Q: The target is a bacterial dTTP/UTP pyrophosphatase: MYKTEKKLILASASPRRKSMLENLGIRFSICSAEIDEEPRPGEMPENLVVRLATEKVQSVAQRYPESWVLGADTIVCINDEILGKPTDQDEAVEMLMRLSGTTHDVFTGYSLLHRVYAIERSGYRRSGVSFGAFDLATAQAYVATGEPLDKAGAYGIQGLGSGLVREITGSYTSIVGIPLDSVISLLTEYGVISSVIAG

The starting binder is a nanobody: QVQLVESGGGLVQAGGSLRLSCAASGYISDIRYLGWFRQAPGKEREGVAAMKLKGGKALYADSVKGRFTISRDKGKNTVYLQMDSLKPEDTATYYCAAFRGFSPYSSSAHWGQGTQVTVSS

Here is the predicted structure of the unmutated complex.
């Protein structure tokens, strides 16, 4: 459906983001960088995800100034609290028990940068996720699989965590890790990808 | 309920130093951060520094990084803000805050009454 026309780097080690772009036929290389992902005091969730996505792409673009660099960041927000990745299994269980039986928001920020052309574009999506009620034993069993430990809010909507989700509002791909509708529009705008009629 | 008491504000010349303290008392088991926000007249309240109670990691606003240091008394729920190389722009009412998430607008956030810091040029 899509053809990649220019050099593109995904500044993310996330297998979910990689798979979503690959399934569209988009070609890219992967280069991630370590950044400080801690929120600043009082930083609102929409500002945090855009800043972190932008810092990731800026870090990578210094090494690859002639490539387009795409990055993203995802957090979970409940009752005006921002939940990042859990630091350990105990925190993961605590996060899940706070999410159990409630509705929370998922924010995903994205950023596209080309250093030589001095282009930097960013945005975010806010989506809602409702969980069914589950008990402590269920949360402990899910965390023991290891699946939640690299994910904001200690869960993934795909895979083993899919059974926890009752309902979503907004962008499914944003909840998974990158809002594809926004990203495709942006990559098309700069001619990084084009739509093709496959033969 | 968490009660927060700030102290250490005052008048200081530019380039000088002040140390603020905030003693937290009451039930704090649901609180993850102790920190400092400030509000200058006519401006929005902004985050300055915060410390995670578990693990003790310090977080700073860009405008104060390298000049301010947040620390916690060993074994106590008291946090300190060491403010060095003070500038007139740091003039504000400084509020101690106790909160679970990063948002200061959460209904679970607790605030002190504030202490005035004035930096003269």
């Amino acid at each position: 459906m899509y053809k990649t026309e220019k050099k593109l780097i995904l500044a993310s080690a996330s297998p979910r983001r990689k798979s979503m772009l690959e399934n569209l036929g988009i070609r890219f290389s992967i280069c991630s960088a370590e950044i400080d992902e801690e929120p600043r005091p009082g930083e609102m969730p929409e500002n945090l995800v855009v800043r972190l996505a932008t810092e990731k792409v800026q870090s990578v673009a210094q090494r690859y100034p002639e490539s387009w660099v795409l990055g993203a960041d995802t957090i979970v927000c409940i009752n005006d609290e921002i939940l990042g990745k859990p630091t350990d299994q105990d925190e993961a269980v605590e996060m899940l028990m706070r999410l159990s039986g409630t509705t929370h928001d998922v924010f995903t920020g994205y950023s596209l940068l080309h250093r030589v052309y001095a282009i930097e574009r960013s945005g975010y999506r806010r989506s809602g996720v409702s969980f069914g009620a589950f008990d402590l034993a269920t949360a402990q069993a899910y965390v023991a699989t290891g699946e939640p430990l690299d994910k904001a809010g200690a869960y993934g909507i795909q895979g083993l965590g899919s059974g926890l989700v009752r309902e979503i509002t907004g962008s499914y791909t944003s909840i998974v890790g990158i809002p594809l509708d926004s990203v495709i529009s942006l990559l098309t705008e700069y001619g990084v990808i084009s739509s093709v009629i496959a033969g | 309920q968490v009660q927060l008491v700030e102290s250490g504000g005052g008048l200081v010349q530019a380039g000088g130093s002040l140390r603020l303290s905030c003693a937290a008392s009451g039930y704090i088991s649901d609180i993850r951060y102790l920190g400092w926000f400030r509000q200058a007249p006519g401006k929005e309240r902004e985050g300055v520094a915060a410390m995670k109670l578990k693990g003790g990691k310090a977080l700073y606003a860009d405008s104060v990084k390298g000049r301010f240091t947040i620390s916690r008394d060993k074994g106590k729920n008291t946090v300190y803000l060491q403010m060095d190389s003070l500038k007139p722009e740091d003039t504000a009412t400084y509020y101690c805050a106790a909160f679970r998430g990063f948002s200061p607008y959460s209904s679970s956030a607790h605030w002190g009454q504030g202490t005035q810091v004035t930096v003269s040029s």

Where do they meet?

A: At an acid-rich target surface formed by residues 36–45, residues 79–83, and a helix bearing Glu91, Glu94, Met95 and Arg98. Numbering is sequential along each chain, with no antibody scheme. All structures and binding outcomes here are computed predictions, not experimental measurements.

Q: The first candidate combines L59M and G101L. In CDR2, Leu59 rests against target Glu38 and Pro41; in CDR3, Gly101 grazes target Glu81. What happens?

A: Predicted binding is much weaker. No reliable pose emerges, so neither change can be singled out, and the start remains the working design.

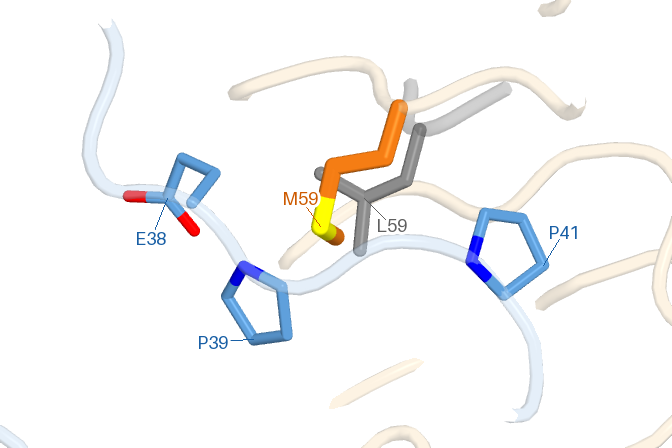
L59M near target Glu38, Pro39 and Pro41, with the old side chain gray, the new one orange and target residues blue. Throughout, dashed lines are the polar contacts of just the one model drawn; the text goes by what most predictions agree on, which may be fewer bonds.

Q: What about G101R with F102Y? Gly101 skims target Glu81, and its neighbor Phe102 lies against target Ile82.

A: This pair also makes predicted binding far weaker. The nanobody has no dependable placement, leaving no contacts to explain why.

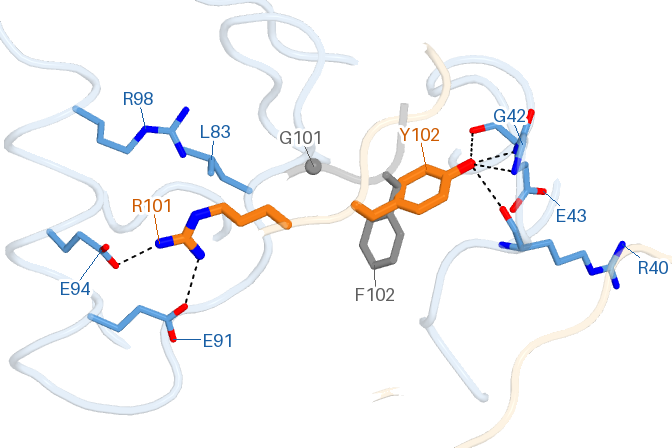
G101R and F102Y with target residues including Arg40, Leu83, Glu91 and Glu94.

Q: In CDR1, Arg32 sits near the target's similarly charged Arg98. How does R32K fare?

A: Predicted binding is stronger, and Lys32 joins the working design. It forms a salt bridge with target Glu81, so the shorter side chain probably trades repulsion for attraction.

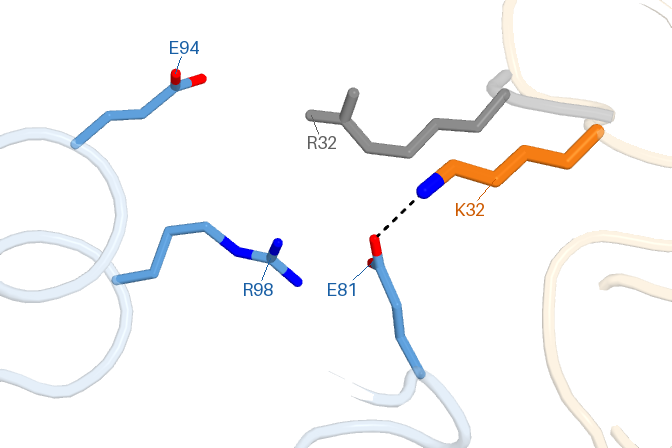
R32K with target Glu81, Glu94 and Arg98.

Q: CDR3's Arg100 lies against target Glu81 and forms a salt bridge with it, but is also near Arg98. What does R100E do?

A: It gives weaker predicted binding. Glu100 only brushes target Asp80. Binder Lys52 switches from target Glu38 to Glu81, and the bridge to target Asp36 passes from Lys57 to Lys65. An added negative charge probably suits this acidic patch poorly.

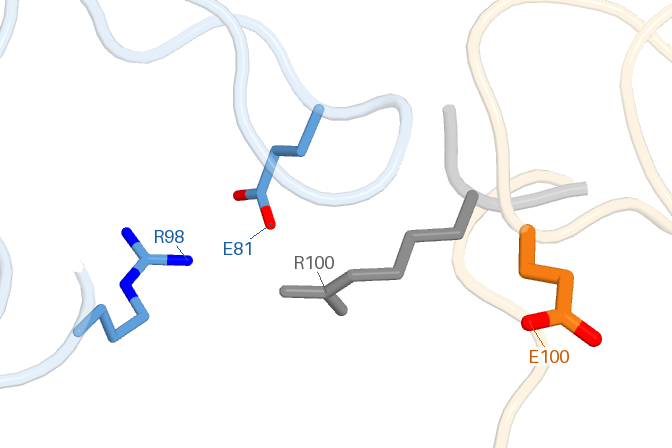
R100E beside target Glu81 and Arg98.

Q: And K32G, removing the side chain that pairs with target Glu81?

A: Binding is predicted to be weaker. Gly32 makes no lasting contact, and binder Lys52 loses its bridge to target Glu38. Lys32 may help hold the wider interface in place.

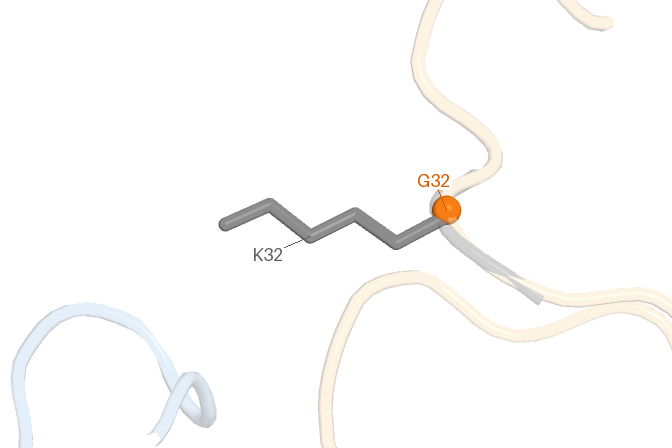
K32G, with the old binder overlaid on the new pose and no target residue near enough to draw.

Q: What if K32H replaces that same Glu81 partner?

A: Again, predicted binding is weaker. His32 touches and hydrogen-bonds to Glu81, but the bridges from binder Lys52 and Lys57 to target Glu38 and Asp36 disappear. Histidine, usually neutral, seems a poor substitute for lysine's charge.

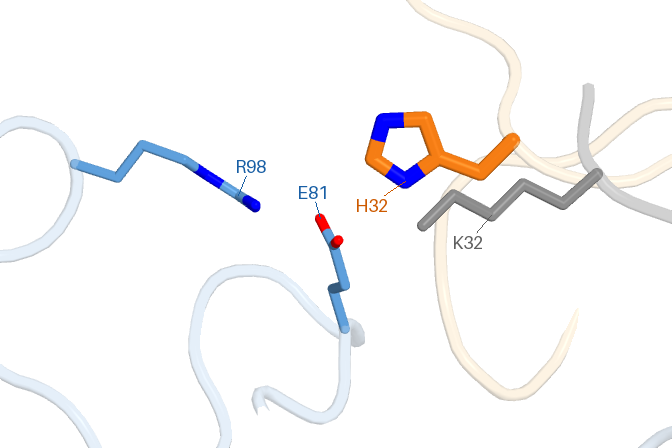
K32H with target Glu81 and Arg98.

Q: How about R100S, at the arginine that bridges to target Glu81 near Arg98?

A: Predicted binding is about the same, so the working design keeps Arg100. Ser100 just grazes target Asp80, and binder Lys57 loses its bridge to Asp36. Arginine's attraction and repulsion may roughly cancel here.

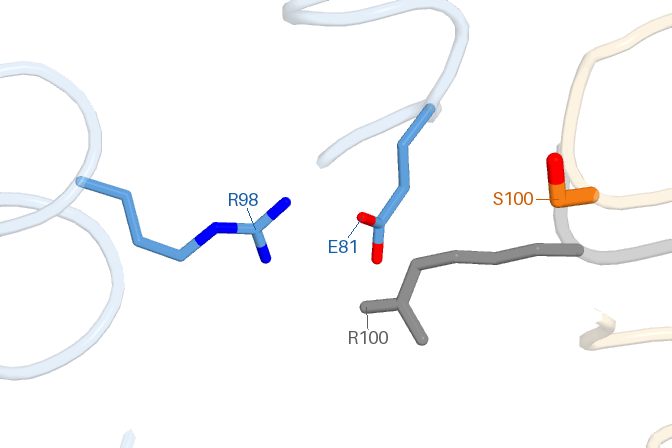
R100S near target Glu81 and Arg98.

Q: Gly101 now lightly touches target Asp80. What comes of G101I alone?

A: Much weaker predicted binding, without a trustworthy pose. Isoleucine branches close to the backbone and may fit this loop badly, though no contacts confirm that.

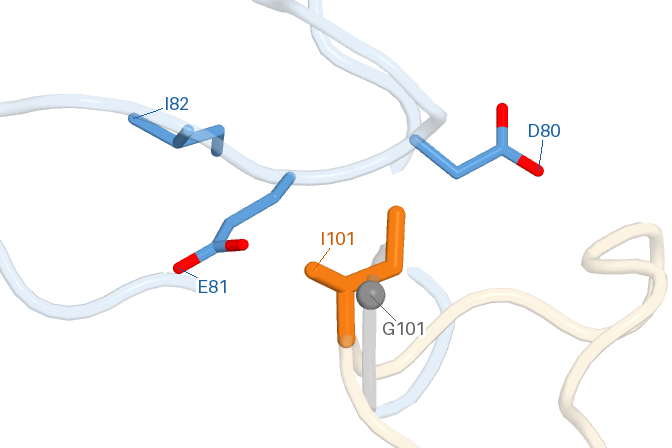
G101I overlaid on the earlier design's pose, with target Asp80, Glu81 and Ile82.

Q: Next come G101Y and Y105N, both in CDR3. Gly101 skims target Asp80, while Tyr105 has no consistent contact. The result?

A: Predicted binding is stronger, and both changes carry forward. Tyr101 lies against target Glu81, Leu83 and Met95 and hydrogen-bonds to Glu91, while Asn105 makes a backbone hydrogen bond with Asp80. Binder Phe102 gains a backbone-to-backbone bond with target Ile82. Lys32 and Arg100 release Glu81, and Arg100 picks up Glu91. Tyrosine's flat ring and polar tip plausibly suit this mixed surface in a way isoleucine cannot, but the two changes share the credit.

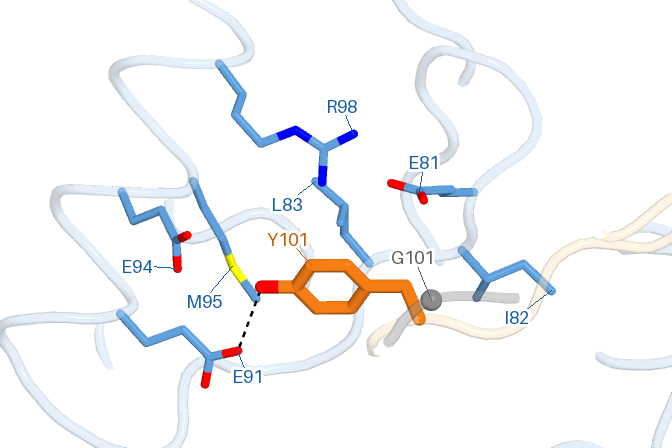
G101Y, with the old binder overlaid on the new pose, among target residues including Glu81, Leu83, Glu91 and Met95.

Q: What of R100N, P104Y and S108R together in CDR3? Arg100 bridges to target Glu91 and Glu94, Pro104 rests on Met44, Pro45 and Asp80, and Ser108 hydrogen-bonds to Glu81.

A: The combination leaves predicted binding weaker. Asn100 has no stable partner. Tyr104 retains proline's contacts and adds a backbone bond to Asp80, while Arg108 bridges to Glu81 but approaches target Arg98. The lost bridges and new repulsion may outweigh the gains.

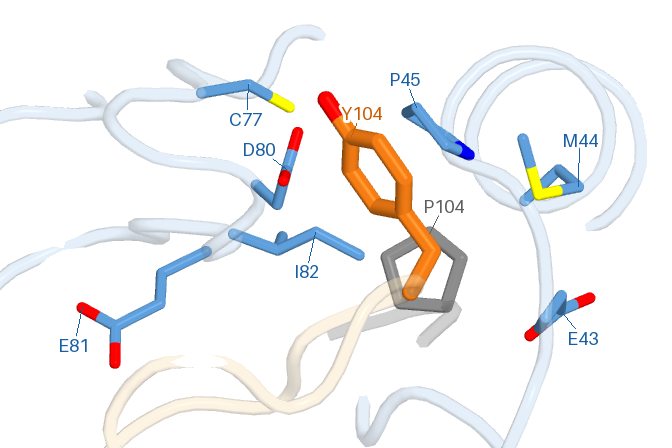
P104Y with target residues including Met44, Pro45 and Asp80.

Q: And S103V, P104K and S107H? Ser103 hydrogen-bonds to target Asp80 and touches Glu81, Pro104 sits on Met44, Pro45 and Asp80, and Ser107 brushes Asn79 and Asp80.

A: Predicted binding becomes far weaker, with no credible pose. Valine lacks serine's hydroxyl and lysine lacks proline's rigidity, but any of the three changes could be responsible.

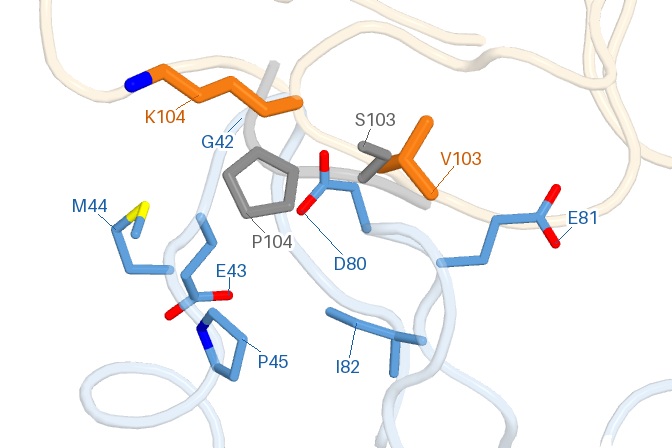
S103V and P104K with target residues including Met44, Pro45, Asp80 and Glu81.

Q: CDR1's Tyr33 hydrogen-bonds to target Glu38, and CDR2's Lys52 forms a salt bridge with it. What follows from Y33F with K52T?

A: Predicted binding is much weaker, and the placement is uncertain. Removing the hydroxyl and the charge together probably leaves Glu38 without suitable partners.

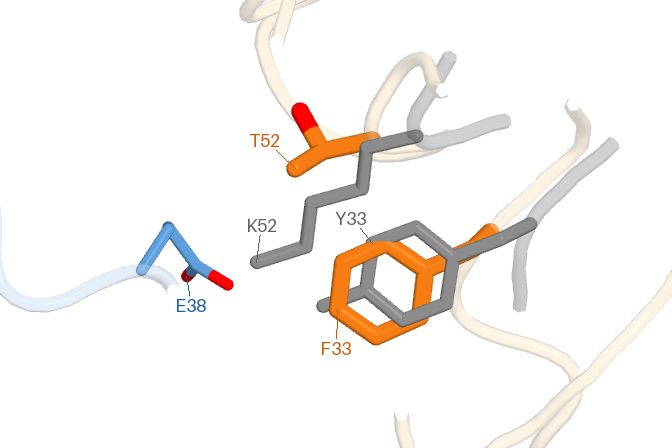
Y33F and K52T around target Glu38.

Q: Consider G56D, R100K and S108N. CDR2's Gly56 has no regular contact, Arg100 pairs with target Glu91 and Glu94, and Ser108 hydrogen-bonds to Glu81.

A: Here predicted binding is stronger, and all three enter the working design. Asp56 likewise finds no steady partner, Lys100 keeps the Glu94 bridge, and Asn108 both hydrogen-bonds to Glu81 and rests against it. Binder Tyr33 and Lys52 settle against target Glu38, while Lys57 leaves it and Leu59 leaves Pro41. A snugger fit around Glu81 and Glu38 may help, though no single change is isolated.

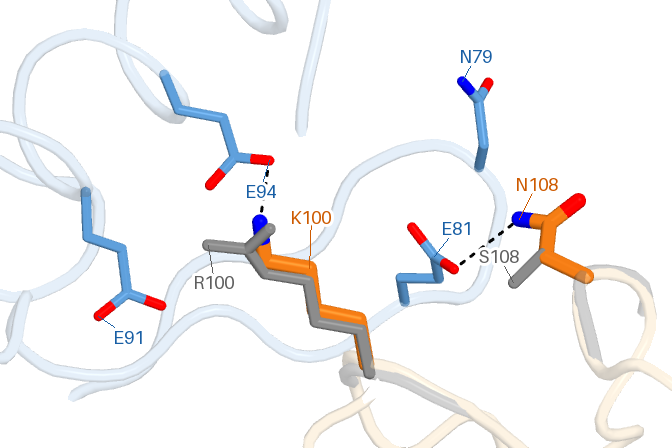
R100K and S108N with target Asn79, Glu81, Glu91 and Glu94.

Q: Phe102 now covers target Pro39, Arg40 and Pro41, with its backbone bonded to Ile82. How does F102Q do?

A: Binding is predicted to be far weaker, and no convincing pose remains. Glutamine could make the same backbone bond, so the loss probably reflects the missing hydrophobic ring.

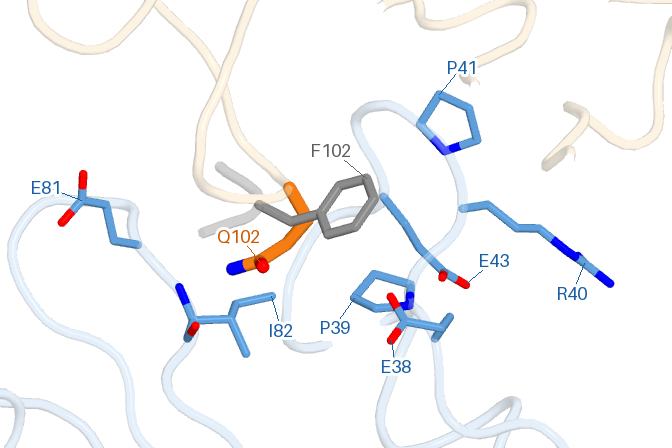
F102Q with target residues including Pro39, Arg40, Pro41 and Ile82.

Q: What about K100R, Y101G and S103T? Lys100 bridges to target Glu94. Tyr101 lies on Glu81, Leu83 and Met95 and hydrogen-bonds to Glu91 and Glu94. Ser103 touches Asp80 and Glu81, bonding to Asp80's backbone.

A: The result is much weaker predicted binding. Arg100 bridges to Glu81 and Glu94 but nears target Arg98, Gly101 only skims Asp80 and Glu81, and Thr103 touches Asp80 without the hydrogen bond. Binder Tyr33 also loses target Glu38. Tyrosine's removal from position 101 is a likely contributor, although the other changes may matter too.

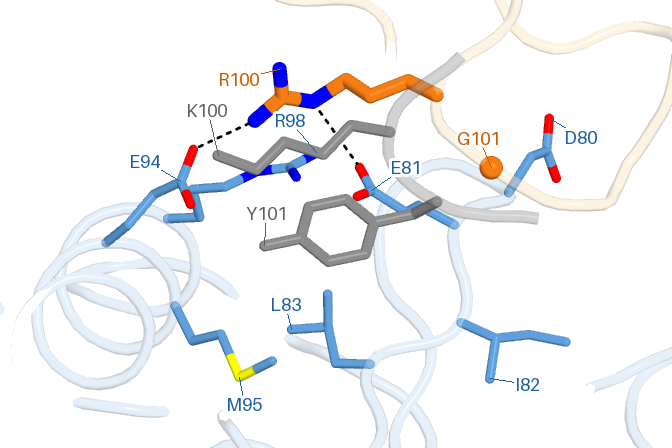
K100R and Y101G with target residues including Glu81, Leu83, Glu94, Met95 and Arg98.

Q: Which design is best overall?

A: The one carrying R32K, G56D, R100K, G101Y, Y105N and S108N. Its predicted binding is far stronger than the start's, with moderate confidence in the interface.

Its sequence is: QVQLVESGGGLVQAGGSLRLSCAASGYISDIKYLGWFRQAPGKEREGVAAMKLKGDKALYADSVKGRFTISRDKGKNTVYLQMDSLKPEDTATYYCAAFKYFSPNSSNAHWGQGTQVTVSS

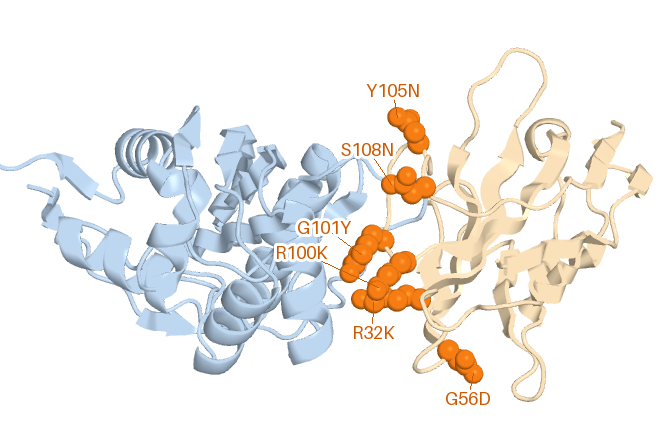
The final complex, with the target pale blue, the binder pale orange and side chains that differ from the start as orange spheres.

Q: What does this target want from a binder?

A: The predictions favor aromatic rings in CDR3: Tyr101 on target Leu83 and Met95 with its hydroxyl near Glu91 and Glu94, and Phe102 across target Pro39 to Pro41. Around them, they favor positive or hydrogen-bonding partners for the target's acids: Lys32, now paired with Glu91, Lys100 for Glu94, Tyr33 and Lys52 for Glu38, Lys57 for Asp36, and Ser103 and Asn108 for Asp80 and Glu81. Binder Pro104 covers target Met44 and Pro45, and framework Asp62 pairs with target Arg40.

The clearest things to avoid, each predicted to weaken binding alone, are isoleucine at binder position 101, glutamine at 102, glutamate at 100, and glycine or histidine in place of Lys32. Arginine close to target Arg98 also appears unhelpful. Preferences drawn from combined changes are less certain.